# Fitting an antibody to a Cupriavidus surface protein

This site asks an antibody to cover greasy side chains while keeping the charges around them satisfied. Leucines, isoleucines and aromatic rings from helix and strand lie among lysines, arginines and the start of the chain, and any charge that loses its water needs a partner. The target is an RT0821/Lpp0805 family surface protein from Cupriavidus, possibly a single domain of it, and the binder is an antibody Fv. All structures and outcomes here are computed predictions, with no assay behind them.

Target sequence: MNKAEKDELLRAINTLLDNGKDRTAAPWNYPAKGSRKEIKGTLTPLKTKTDQGQSCRQLNVRLQRAQQSGNWTGWFCKQSDGRWLSRSVSRD

Starting Fv: VH: EVKLVESGGGLVQPGGSLKLSCAASGIPYLMIDFSWVRQTPEKRLEWVAYILSLLGETYYPDTVKGRFTISRDNAKNSLYLQMSSLRSEDTAMYYCAREEHIYRIIYVMDVWGAGTTVTVSS VL: DIQMTQSPSSLSASLGGKVTITCKASQDISNELAWYQHKPGKGPRLLIQYASTLLPDIPSRFTGSGSGRDYSFSISNLEPEDIAIYYCLQDYDGYTFGGGTQLEIK

Predicted starting complex, target first:
Amino acid sequence: MNKAEKDELLRAINTLLDNGKDRTAAPWNYPAKGSRKEIKGTLTPLKTKTDQGQSCRQLNVRLQRAQQSGNWTGWFCKQSDGRWLSRSVSRD
Amino acid sequence: EVKLVESGGGLVQPGGSLKLSCAASGIPYLMIDFSWVRQTPEKRLEWVAYILSLLGETYYPDTVKGRFTISRDNAKNSLYLQMSSLRSEDTAMYYCAREEHIYRIIYVMDVWGAGTTVTVSS
Amino acid sequence: DIQMTQSPSSLSASLGGKVTITCKASQDISNELAWYQHKPGKGPRLLIQYASTLLPDIPSRFTGSGSGRDYSFSISNLEPEDIAIYYCLQDYDGYTFGGGTQLEIK
Repeated sequence: MNKAEKDELLRAINTLLDNGKDRTAAPWNYPAKGSRKEIKGTLTPLKTKTDQGQSCRQLNVRLQRAQQSGNWTGWFCKQSDGRWLSRSVSRD
Repeated sequence: EVKLVESGGGLVQPGGSLKLSCAASGIPYLMIDFSWVRQTPEKRLEWVAYILSLLGETYYPDTVKGRFTISRDNAKNSLYLQMSSLRSEDTAMYYCAREEHIYRIIYVMDVWGAGTTVTVSS
Repeated sequence: DIQMTQSPSSLSASLGGKVTITCKASQDISNELAWYQHKPGKGPRLLIQYASTLLPDIPSRFTGSGSGRDYSFSISNLEPEDIAIYYCLQDYDGYTFGGGTQLEIK
């Protein structure tokens, strides 16, 4: 993914983590531009917990572009400035 | 704390093969690209492989294209460099490095391992 | 392929002094240039990216400047810990390192 594609995905993730429900899949797509094919994706918050005094959410990201696919699961924690940033979260 | 640890270096004959590993710890980040970079005995740094996050697109310079293959295993938080048809000029210290994308902030190869030595000699 | 010509290949300077290292690209790289410090037994350390932007925790005595094809890197108030090899990197199209500069402090 190029810088613009990554930036728009991160924007969508931040909005979803503010407003989305756990275990509810949300579509995310990036349109084809020039020679770059469309990216189709699904963003799914899985769990919500507090870690080190921050609200943290586990997110699954599934992406597809042509023959390429990716699947990632990890945690985002809300910072004091309101942004969600990826980090490790302690186990229960 | 982010750590990258290379392994798998050693002595190998010309025409041989070797697989390097890079263990990533403390890195749950979605938007991390990885590179392999080598330092030659002459102290030159040369980029040899790049793998993009999530979709796994790969890039190589012509000097190693067709001989080296970068791959990643997200479940193991591991990066690999498969080297084949090795030549004496491939003798170097091999580093893995990351490029991190934080929303509106991009750090080019900001975390590096300490390296693993590959010696190609008859 | 973008070539990077780094000068000088080695230099020696006094404690508390100032040094300047240059990199010239074979084409315009639109400030997509980084500077690295490399000490034995460690991986390279990113000091500056986008020609002039210091990374967090890098002392302000390190500076970068330039545009187009011509870039400079300076260290003021030299300290013994600054003994290292310094490299530029273009990341405009692929990655190309400069040839390196060995800094010694006399």

Residues are numbered sequentially along each chain, without an antibody numbering scheme. Each variant is built on, and compared with, the best design so far, called the baseline.

## 1. Heavy-chain M31D

Heavy-chain M31D ranks lower than the starting design, which remains the baseline. In CDR-H1, the methionine lies against K6, L9 and L10 of the target helix. The aspartate variant cannot be placed reliably, so its contacts are unknown. A short, charged side chain is probably a poor neighbour for the leucines, even with a lysine nearby.

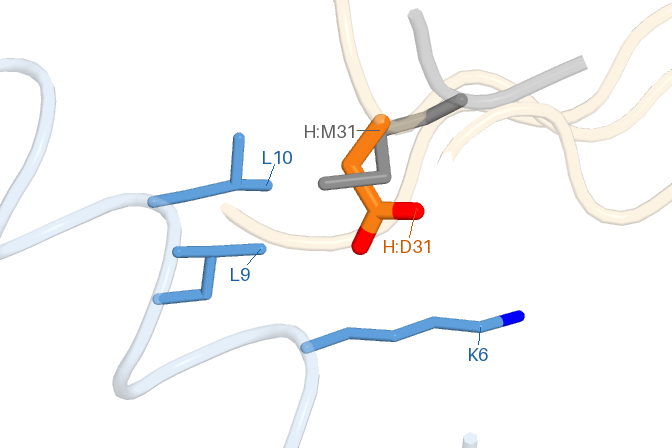
Heavy-chain M31D, with the old side chain in gray, the new one in orange and target K6, L9 and L10 in blue. Only one of the repeated predictions is pictured each time, with dashes for its possible hydrogen bonds; a bond that most other predictions lack is treated as absent in the text.

## 2. Heavy-chain H101L

With heavy-chain H101L, the ranking is essentially unchanged, and the baseline keeps histidine. This CDR-H3 residue rests against target K3 and K6. The leucine variant gives no trustworthy binding geometry, so we cannot tell whether it takes over those contacts.

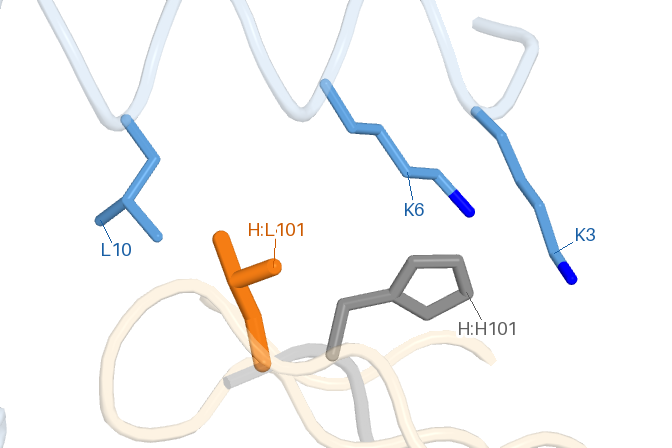
Heavy-chain H101L beside target K3, K6 and L10.

## 3. Heavy-chain Y29I

The heavy-chain Y29I variant ranks lower and is set aside. The tyrosine, in CDR-H1, leans on target S86, while the model leaves the placement of the isoleucine variant uncertain. Isoleucine branches close to the backbone and may restrict the loop, though there are no contacts to test that idea against.

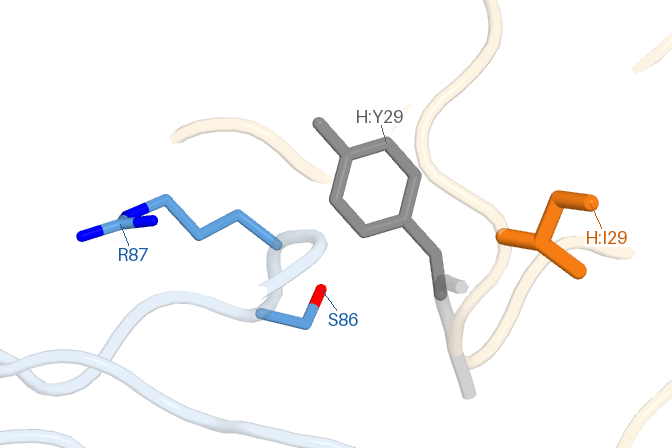
Heavy-chain Y29I near target S86 and R87.

## 4. Heavy-chain Y29G

Heavy-chain Y29G ranks far higher and becomes the baseline. The tyrosine's packing against target S86 is gone, and glycine only grazes target W72 and S86, so direct contact does not account for the gain. Glycine allows backbone angles that other residues resist, and it takes up very little room. Either property could help the neighbouring CDR-H1 side chains settle against the target.

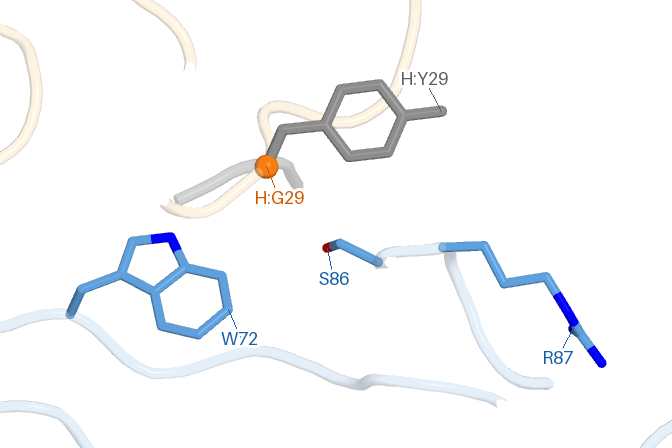
Heavy-chain Y29G with target W72, S86 and R87.

## 5. Heavy-chain L30F

Adding heavy-chain L30F gives a variant that ranks higher, and the edit is carried forward. Leucine at this CDR-H1 position touches V61, W72 and F76 on the target's strands. Phenylalanine keeps them and also reaches L9, L10 and I13 on the target helix. The larger ring appears to fill a hydrophobic pocket between helix and sheet. Elsewhere, heavy-chain H101 gains a hydrogen bond to target D7, and heavy-chain I27 loses contact with target R87.

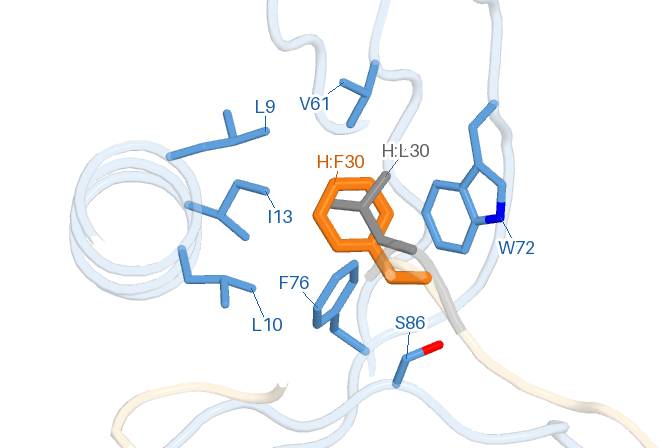
Heavy-chain L30F among target L9, L10, I13, V61, W72 and F76.

## 6. Heavy-chain H101E

Heavy-chain H101E ranks far lower, so histidine stays. In the baseline it sits against target K3, K6 and L10 and hydrogen bonds to D7, whereas glutamate holds no lasting contact. Heavy-chain Y103 also comes away from target R11, and light-chain D91 loses its backbone hydrogen bond to target K3. The lysines make an acid look attractive here, but repulsion from target D7 and the cost of a charge beside L10 may outweigh them.

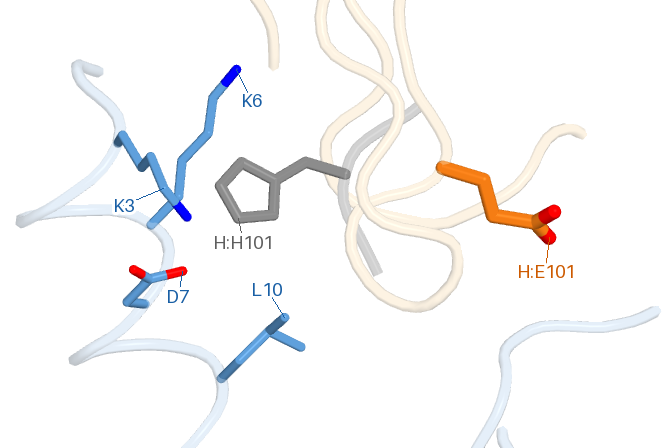
Heavy-chain H101E alongside target K3, K6, D7 and L10.

## 7. Heavy-chain M31Y

The variant carrying heavy-chain M31Y ranks far lower and is dropped. Tyrosine keeps methionine's contacts with target K6, L9 and L10 and adds target M1, while the hydrogen bond from heavy-chain H101 to target D7 disappears. Those changes hardly explain so large a fall. Taken with the aspartate result, it suggests that a flexible, nonpolar chain fits this helix face better than a charge or a rigid ring.

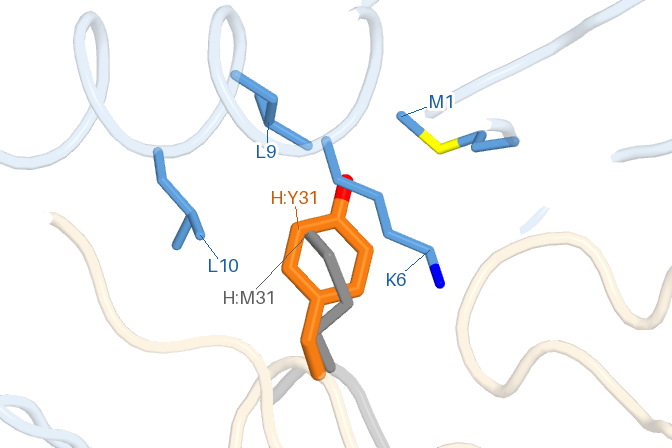
Heavy-chain M31Y next to target M1, K6, L9 and L10.

## 8. Heavy-chain I105T

Heavy-chain I105T ranks about level with the baseline and is not adopted. Both side chains merely brush target R83 from CDR-H3, and heavy-chain I106 loses its contact with target K3 in the variant. The position seems peripheral enough to accept a smaller, more polar residue.

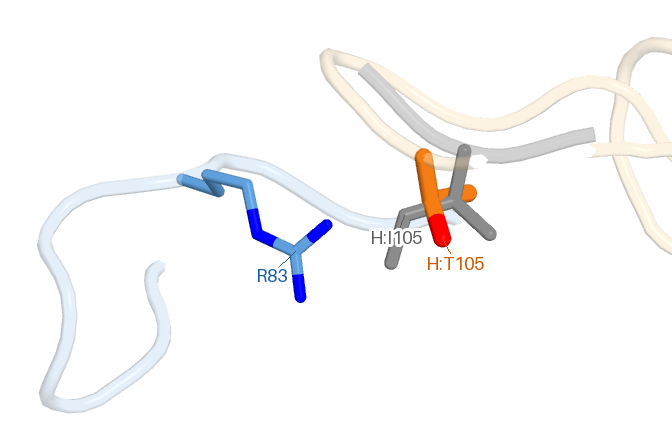
Heavy-chain I105T near target R83.

## 9. Heavy-chain F30V

With heavy-chain F30V the design ranks lower, and phenylalanine is retained. Valine still meets target W72 and F76 but no longer reaches L9, L10, I13 or V61. Heavy-chain M31 picks up a contact with target M1, evidently without making up the difference. As with leucine, the likely shortfall is reach: valine is hydrophobic but too small to span the pocket.

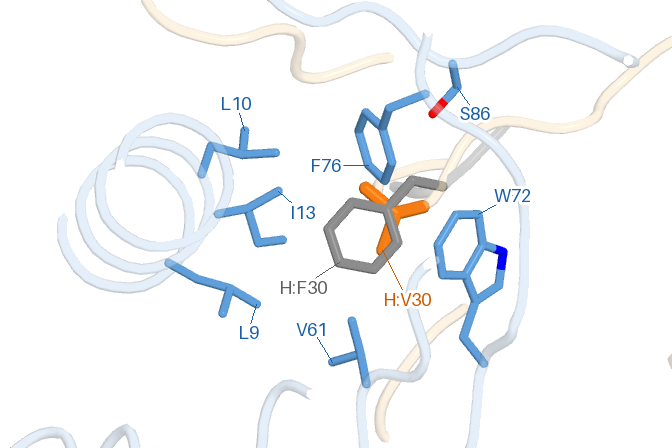
Heavy-chain F30V with target L9, L10, I13, V61, W72 and F76.

## 10. Heavy-chain G29P

Heavy-chain G29P ranks far lower, leaving glycine in the baseline. Glycine skims target W72 and S86, proline skims only S86, and heavy-chain H101 loses its hydrogen bond to target D7. Proline's ring locks the backbone and removes its amide hydrogen. Since tyrosine and isoleucine also trail glycine, a need for backbone freedom or clearance at this point in the loop is a reasonable inference.

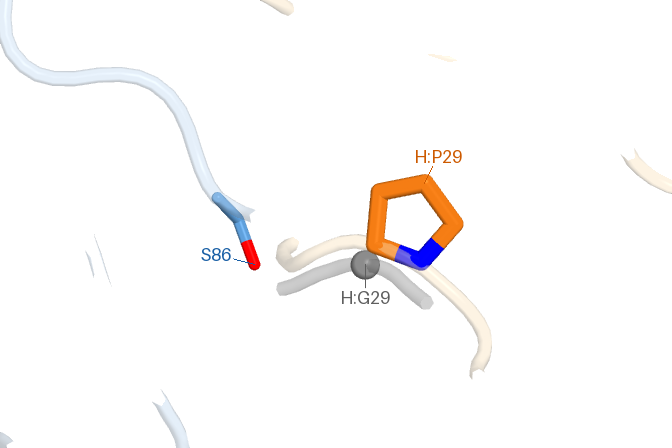
Heavy-chain G29P beside target S86.

## 11. Heavy-chain F30H

The heavy-chain F30H edit ranks far lower and is discarded. Histidine gives up all of phenylalanine's hydrophobic partners and lies against target S86 instead. Other contacts go too: heavy-chain M31 with target K6, heavy-chain L55 with target Q68, and the hydrogen bond between heavy-chain H101 and target D7. Heavy-chain Y103 gains a contact with target L85. A flat ring is apparently not enough, presumably because histidine's nitrogens need polar partners that this pocket lacks.

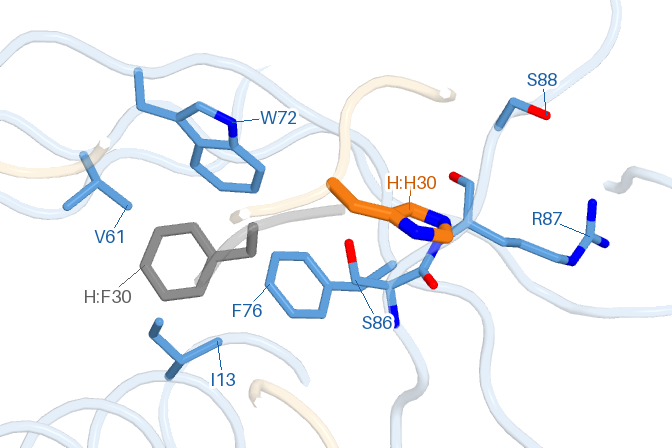
Heavy-chain F30H shown with target I13, V61, W72, F76 and S86.

## 12. Heavy-chain G56M

Heavy-chain G56M ranks lower, and the baseline stands. At this CDR-H2 position, methionine makes only the same glancing contact with target Q68 that glycine does. Meanwhile, heavy-chain Y50 loses its hydrogen bond to target K6, and heavy-chain Y103 its backbone hydrogen bond to target R83. The added side chain may shift the loop or the seating of the Fv while offering no packing in return.

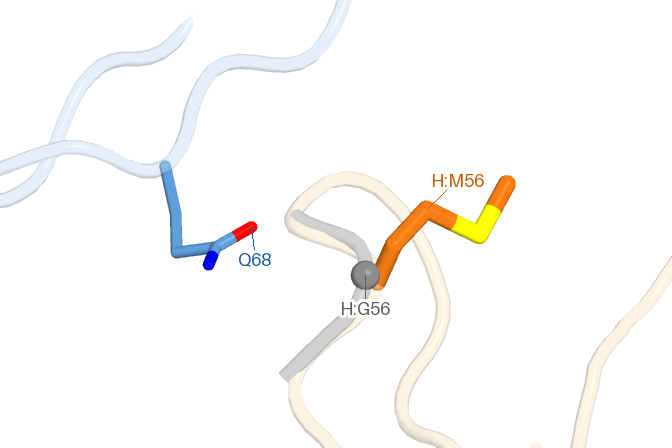
Heavy-chain G56M near target Q68.

## 13. Heavy-chain H101Y

The variant with heavy-chain H101Y ranks lower and is not kept. Tyrosine covers target K3, K6 and L10 as histidine does, but touches D7 without hydrogen bonding to it. Also lost are the hydrogen bonds from heavy-chain Y50 to target K6 and from the light-chain D91 backbone to target K3, along with the contact between heavy-chain L55 and target Q68. The bigger ring plausibly disturbs the polar network around the lysines.

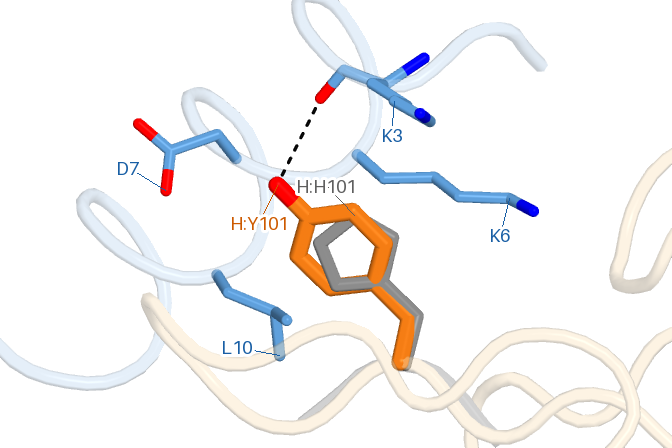
Heavy-chain H101Y with target K3, K6, D7 and L10.

## 14. Heavy-chain L55E

Heavy-chain L55E ranks far lower, so leucine remains. From CDR-H2 it nestles among target M1, L63, Q64, Q68 and S69. No dependable arrangement emerges for the glutamate variant. Target R65 is close by, but a possible salt bridge probably cannot repay the loss of nonpolar packing and the burial of a carboxylate.

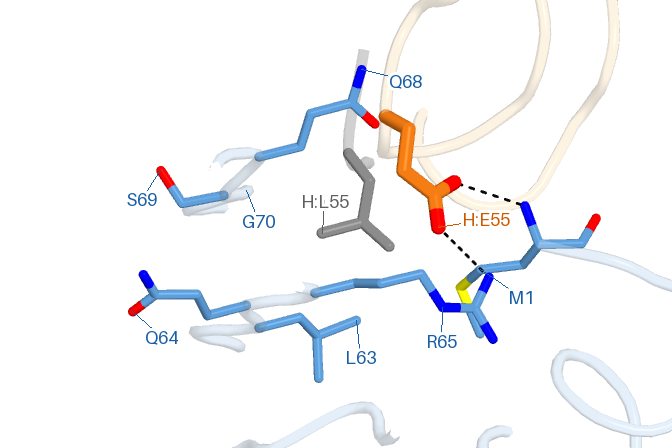
Heavy-chain L55E amid target M1, L63, Q64, R65, Q68 and S69.

## 15. Heavy-chain L52D

With heavy-chain L52D, the variant ranks higher and takes over as the baseline. The CDR-H2 leucine simply rests against target M1, whereas aspartate hydrogen bonds to that residue's backbone. M1 begins the modelled target chain, so an acid may also benefit from a positive amino terminus, a feature that could differ in a longer protein. The gain comes even though heavy-chain F30 loses target L9 and heavy-chain H101 loses its hydrogen bond to target D7.

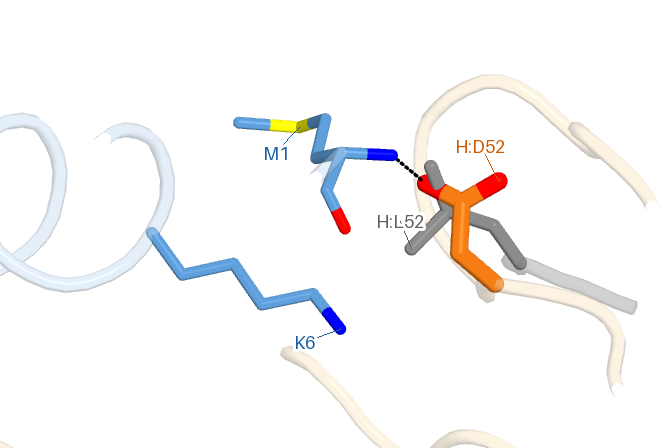
Heavy-chain L52D beside target M1 and K6.

## 16. Heavy-chain I106F

Heavy-chain I106F leaves the ranking about where it is, and the baseline keeps isoleucine. Either side chain lies against target K3 from CDR-H3. In the variant, heavy-chain F30 regains target L9, and heavy-chain H101 recovers its contact with target K3 and its hydrogen bond to D7. That bond vanishes in several lower-ranking variants, but its return here without benefit suggests that it does not decide the ranking alone.

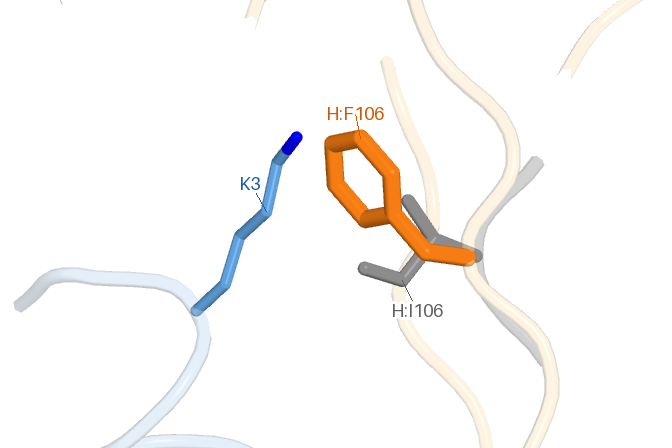
Heavy-chain I106F next to target K3.

## The final design

The best design overall carries heavy-chain Y29G, L30F and L52D. It ranks far higher than the start, and its interface is predicted with confidence.

Final Fv: VH: EVKLVESGGGLVQPGGSLKLSCAASGIPGFMIDFSWVRQTPEKRLEWVAYIDSLLGETYYPDTVKGRFTISRDNAKNSLYLQMSSLRSEDTAMYYCAREEHIYRIIYVMDVWGAGTTVTVSS VL: DIQMTQSPSSLSASLGGKVTITCKASQDISNELAWYQHKPGKGPRLLIQYASTLLPDIPSRFTGSGSGRDYSFSISNLEPEDIAIYYCLQDYDGYTFGGGTQLEIK

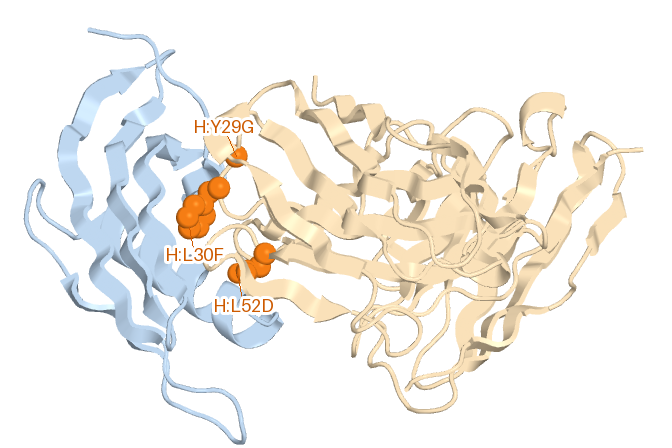
The final complex, with the target in pale blue, the binder in pale orange and the edited positions, heavy-chain Y29G, L30F and L52D, as orange spheres.

## What this target wants from a binder

The predictions favor a hydrophobic anchor in CDR-H1. Heavy-chain position 30 does best with a large nonpolar ring, bridging target L10 and I13 on the helix and V61, W72 and F76 on the strands. Beside it, glycine is preferred at heavy-chain 29, probably for the freedom it gives the loop, and flexible methionine at heavy-chain 31.

In CDR-H2, the favored chemistry changes over a short distance. Heavy-chain L54 and L55 supply nonpolar cover for target M1 and L63, while heavy-chain D52 and E57 hydrogen bond to the target M1 backbone, with E57 also pairing with target R65.

Around the helix, the modelled interface pairs target K6 with heavy-chain D33 and Y50, and target K3 with light-chain E32 and D91. Heavy-chain Y103 spreads across target L10, R11, N14 and R83. No variant edits these binder residues, or heavy-chain L54 and E57, so their importance is inferred from the structure alone. Nothing tried beats histidine at heavy-chain 101, although leucine ties with it in the starting design, and heavy-chain 105 and 106 each tolerate the edit tried.

On the heavy chain, the predictions argue against small or polar residues at 30, bulky or constraining ones at 29, an acid or tyrosine at 31 or 101, glutamate at 55 and methionine at 56. A nearby lysine or arginine is not sufficient reason to add an acid: the one that improves predicted binding has a specific hydrogen bond to make.